Client: The target is a nonstructural protein from unclassified Microviridae.

Target sequence: MHNNIYIIYNVLSKRYGDVVAYPSDAFAARRLSEVYKDHPEHLKEMELCRIGSVSIETGVVTPHDPIRIDLDVDPDSPLSLNE

Starting minibinder: SSLTADQRRASDGTLKIALYFESPKLPGPRYALLRLTPDGKLTHKEFPASDFKDKDDFRRKAFADD

A model of the two together, with the target as the first chain:
């Protein structure tokens, strides 16, 4: 079992910002969309990126370069199969 | 278990991300430092628990300018 590590990239400032952990890409995408549901203009300024995972059991971090996550992904979508 | 993340931007634009992990199943904490460049290259280094006195010590040393 593991959590994924995500970071928010702001396309206007061209800067990586806050780091958060969630159990899946679908969960992270829905959470970010829910947080900004009343401010969709702010959401358009952001890219949700996965940068790795951490084992809940060992704390071992498996990093990778940022992968952008589509925010409108259905939980059953192929994106969860692509990490 | 718990994961804490702290972050600081270095003068060259690289983002340092200090990860602190605890678990009841482990004898001590684990420390990791991620570096993310503005152009999207990520590197990491993990450290044994003995390298740092505590989480505050880790953060101070991780964010110190080399």
């Amino acid at each position: 079992m593991h959590n994924n590590i995500y970071i928010i990239y702001n396309v206007l400032s061209k800067r990586y910002g806050d780091v958060v952990a969630y159990p899946s890409d679908a969960f992270a995408a829905r959470r970010l969309s829910e947080v900004y549901k009343d401010h969709p203009e702010h959401l358009k300024e952001m890219e949700l990126c996965r940068i790795g995972s951490v084992s809940i059991e060992t704390g071992v971090v498996t990093p990778h370069d940022p992968i952008r996550i589509d925010l409108d992904v259905d939980p059953d979508s192929p994106l969860s199969l692509n990490e | 278990s718990s994961l804490t993340a702290d972050q600081r931007r270095a003068s060259d634009g690289t983002l340092k991300i200090a990860l602190y992990f605890e678990s009841p199943k482990l004898p001590g904490p684990r420390y990791a430092l991620l570096r993310l460049t503005p152009d999207g290259k990520l590197t990491h280094k993990e450290f044994p628990a003995s390298d740092f006195k505590d989480k505050d010590d880790f953060r101070r040393k991780a964010f110190a300018d080399d």

Consultant: Every structure and binding outcome here comes from computation, not measurement.

Client: The first trial is H44->A. What does the binder's histidine touch?

Consultant: It rests against target P63, from the binder's fourth strand. The change is predicted to stabilize the complex and becomes the reference. Alanine still reaches P63, and binder L3 and F21 pick up target V54. A smaller side chain may let the surfaces settle together.

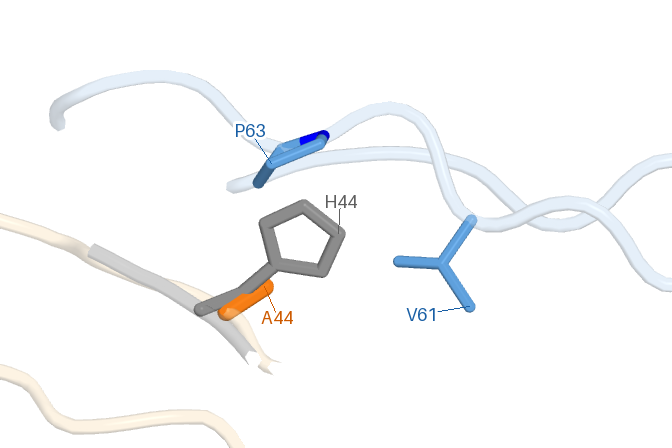
H44->A beside target V61 and P63, with the old side chain gray, the new one orange and target residues blue, as in all close-ups. Each close-up shows one of several predicted models, with close polar atoms joined by dashes; some don't hold up in repeat predictions, and the text doesn't count them.

Client: What about R9->N, in the first strand?

Consultant: The arginine hydrogen-bonds to the backbone of target Y16 and lies against target R15, a like charge. Predicted affinity is essentially unchanged, so R9 stays. Asparagine makes no lasting contact; relief from repulsion may offset the lost interactions.

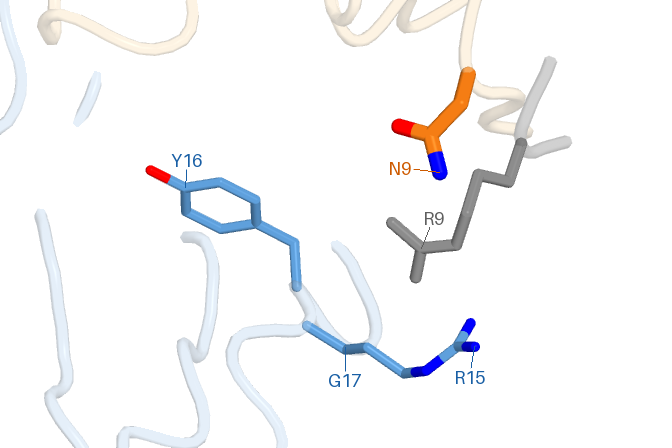
R9->N near target R15, Y16 and G17.

Client: And F21->V?

Consultant: This second-strand ring covers target V54, I56 and G59. The variant ranks worse than the reference. Valine keeps only V54 and is probably too short to cover the patch.

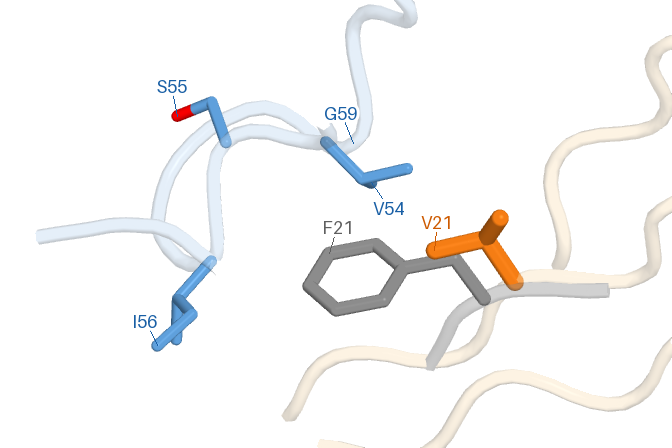
F21->V with target V54, I56 and G59.

Client: What happens with E46->N?

Consultant: The glutamate, in the fourth strand, touches target V61 and hydrogen-bonds to its backbone. Predicted affinity increases, and the reference now carries A44 and N46. Asparagine keeps both interactions and adds target V60. A shorter, neutral group may sit more comfortably beside these valines, though the pose also shifts, so the cause may not be purely local.

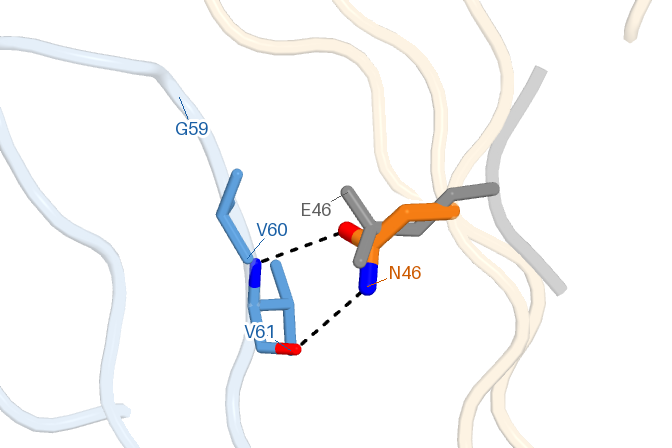
E46->N alongside target G59, V60 and V61.

Client: How does F21->M compare?

Consultant: The phenylalanine still spans target V54, I56 and G59. The predicted effect is neutral, and F21 is retained. Methionine holds V54 and trades the other two for target V61. Unlike valine, it seems long enough to find replacement hydrophobic contact.

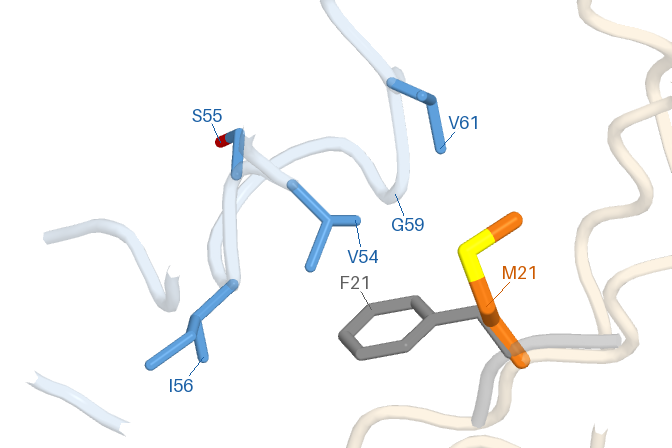
F21->M among target V54, I56, G59 and V61.

Client: What does A44->M do?

Consultant: The alanine sits against target P63. Replacing it is predicted to diminish binding, so we keep it. Methionine leaves P63 for target V19 and V20, suggesting that the long chain cannot fit where the methyl group did.

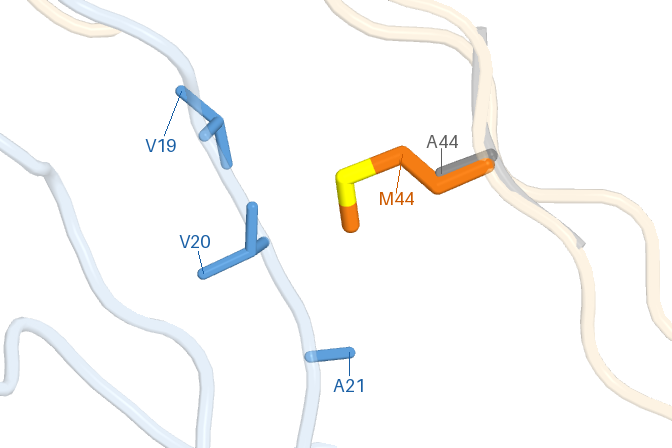
A44->M with target V19, V20 and A21, the old binder overlaid on the new pose.

Client: And A44->I?

Consultant: The starting point is again alanine on target P63. This variant ranks far worse than the reference, although isoleucine keeps P63 and adds target V61. Its branched bulk probably crowds a tight spot. Histidine, methionine and isoleucine all trail alanine here, so touching more of the target need not help.

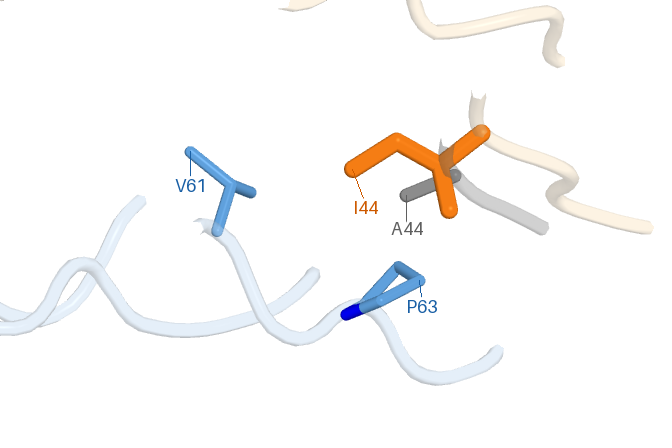
A44->I next to target V61 and P63.

Client: What about L42->K, on the same strand?

Consultant: Leucine nestles against target I51 and P63, with a backbone hydrogen bond to target D65. The change is predicted to destabilize the complex greatly and is dropped. Lysine lies along target P63 through P66, forming a salt bridge with D65 and a hydrogen bond to the H64 backbone. But it loses I51 and the D65 backbone bond, and the new polar contacts apparently cannot compensate.

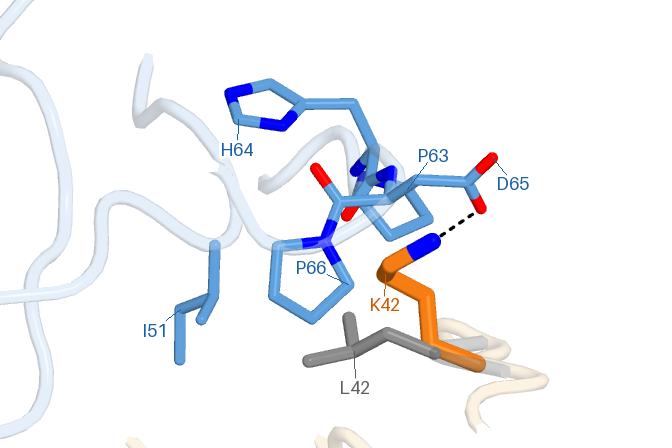
L42->K with target I51, P63, H64, D65 and P66.

Client: How does L42->F fare?

Consultant: It replaces the same leucine, with its contacts to target I51, P63 and D65. Predicted affinity decreases sharply, so L42 remains. The ring touches target I51, H64 and P66, but loses P63 and, like lysine, the backbone bond to D65. Hydrophobicity alone seems insufficient; the shape probably has to let the backbones meet.

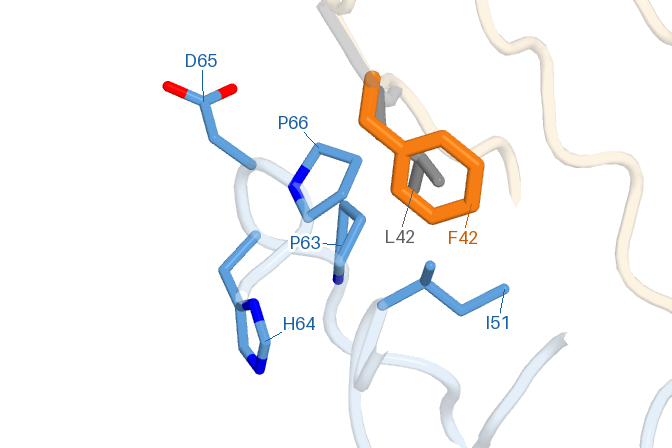
L42->F amid target I51, P63, H64, D65 and P66.

Client: What comes of L26->E?

Consultant: This loop leucine leans on target E57 and T58. The predicted effect is negative, and the reference stands. Glutamate only grazes E57 and loses T58, plausibly because the two negative charges repel.

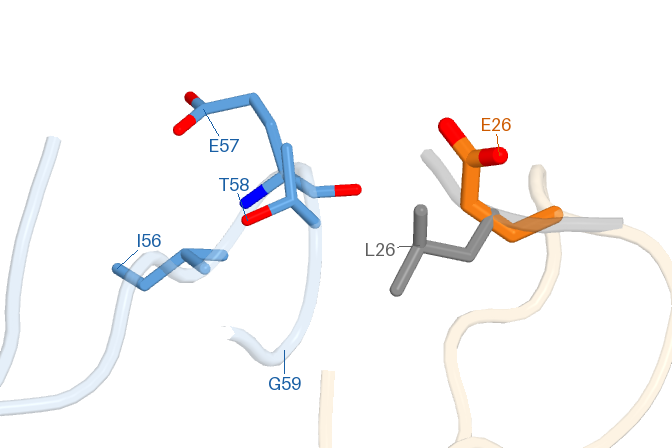
L26->E facing target E57 and T58.

Client: And L19->M?

Consultant: Binder L19, in the second strand, contacts target V61. The variant ranks about level with the reference and is not adopted. Methionine turns to target I5, which binder L3 gives up, while binder L34 picks up V61. The hydrophobic contacts appear to be redistributed with little net gain.

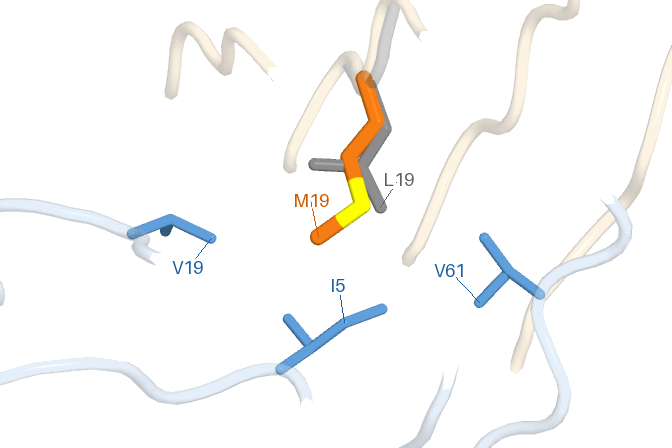
L19->M with target I5, V19 and V61.

Client: What about L15->Q?

Consultant: This second-strand leucine lies against target Y16. The change is predicted to destabilize the complex, so it is set aside. The pose shifts, and glutamine hydrogen-bonds to the backbone of target T58 instead. Nonpolar contact with the tyrosine may help hold the binder in position.

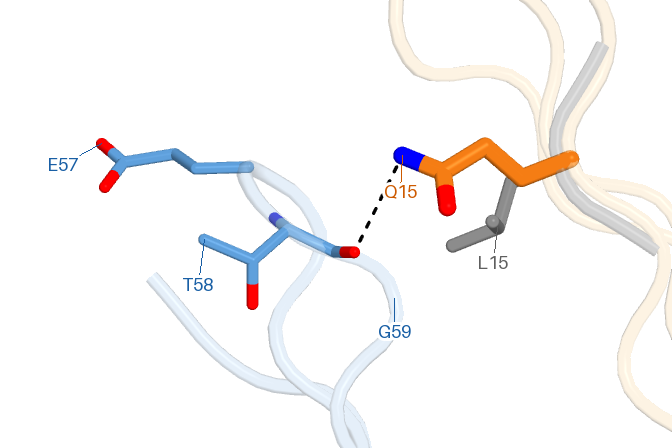
L15->Q near target E57, T58 and G59, the old binder overlaid on the new pose.

Client: What does Y20->R do?

Consultant: Binder Y20, also in the second strand, has no persistent contact with the target. Predicted affinity hardly moves, and tyrosine stays. Arginine makes no lasting contact either, which probably explains the tolerance.

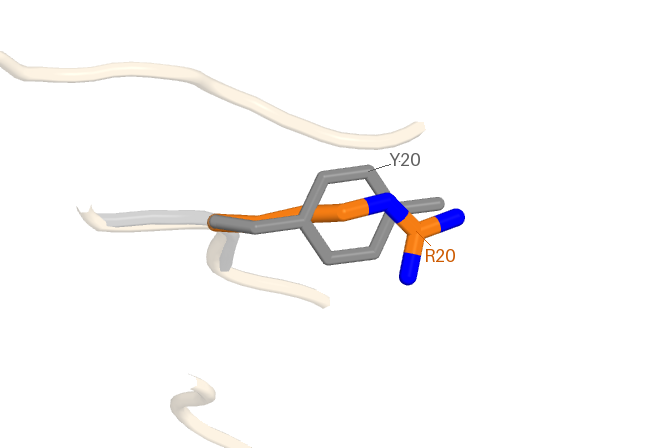
Y20->R, with no target residue close enough to be drawn.

Client: How about Q7->K/L42->M together?

Consultant: Binder Q7, in the first strand, hydrogen-bonds to the backbone of target Y16 and G17. L42 has its contacts with target I51 and P63 and its backbone bond to D65. The pair is predicted to boost binding, and both changes join the reference.

Lysine keeps the hydrogen bonds and also lies against Y16 and G17. Methionine preserves all of leucine's contacts and adds target H64, while binder L34 gains target V61. A flexible, nonpolar chain may fit at 42 where lysine and phenylalanine did not, but neither change appears alone, so the credit cannot be divided.

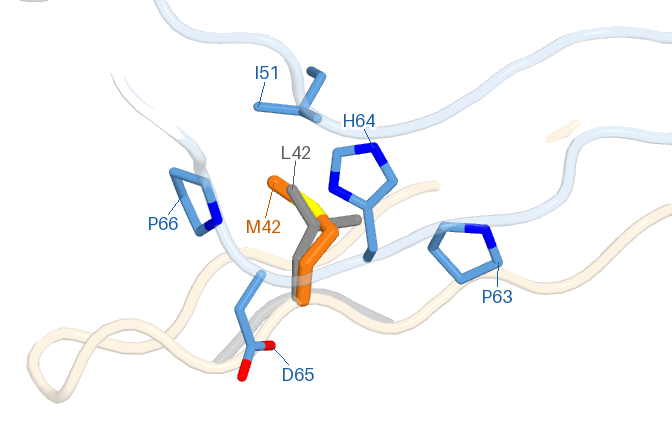
L42->M with target I51, P63, H64, D65 and P66.

Client: What happens with L36->V?

Consultant: From the third strand, this leucine bridges target Y16 and P66. Predicted affinity decreases, so leucine is kept. Valine loses Y16 and merely brushes P66; it likely lacks the reach to span them.

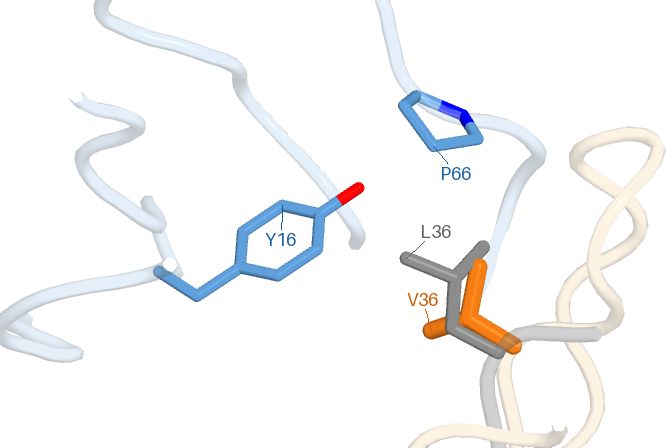
L36->V with target Y16 and P66.

Client: And L19->F?

Consultant: The leucine still touches target V61. The variant ranks worse and is not carried forward. Phenylalanine moves to target I5 and V19. Binder L3 loses target I5 and A21, and binder S23 loses its hydrogen bond to the target I56 backbone. The rigid ring may disturb its neighbors more than flexible methionine does.

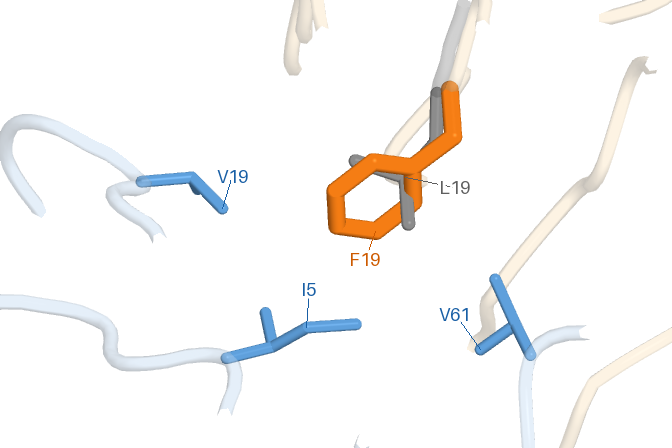
L19->F among target I5, V19 and V61.

Client: Which design is best overall?

Consultant: The one carrying Q7->K/L42->M/H44->A/E46->N. It ranks far better than the start, and its interface is predicted with confidence.

Final sequence: SSLTADKRRASDGTLKIALYFESPKLPGPRYALLRLTPDGKMTAKNFPASDFKDKDDFRRKAFADD

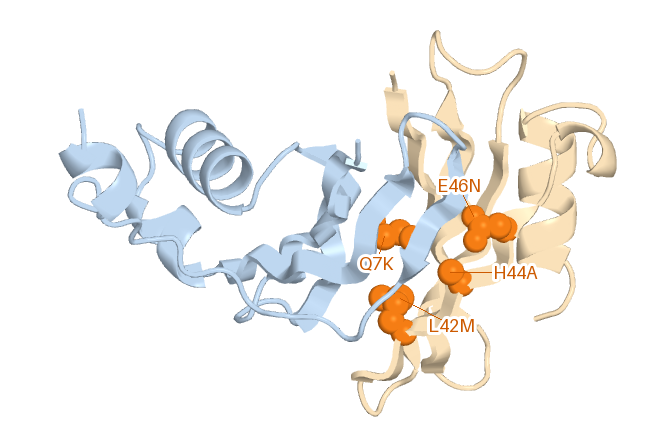
The final complex, with the target pale blue, the binder pale orange and side chains that differ from the start as orange spheres.

Client: What does this target want from a binder?

Consultant: The predictions favor a closely fitted, largely hydrophobic face, secured by hydrogen bonds to the target's backbone. In the binder's fourth strand, they favor methionine or leucine at 42, against target I51 and P63 with the D65 backbone bond intact; tiny alanine at 44, over P63; and neutral asparagine at 46, bonding to V61.

Around target Y16, they favor leucines at binder positions 15 and 36, with lysine at 7 supported only in combination with M42. Position 21 suits phenylalanine or methionine against target V54, position 19 leucine or methionine, and position 26 leucine beside target E57 and T58. Positions 9 and 20 each tolerate the one alternative tried.

The predictions argue against bulk at binder position 44, lysine at 42, an aromatic ring at 19 or 42, shortening 21 or 36 to valine, a polar side chain at 15, and a negative charge at 26.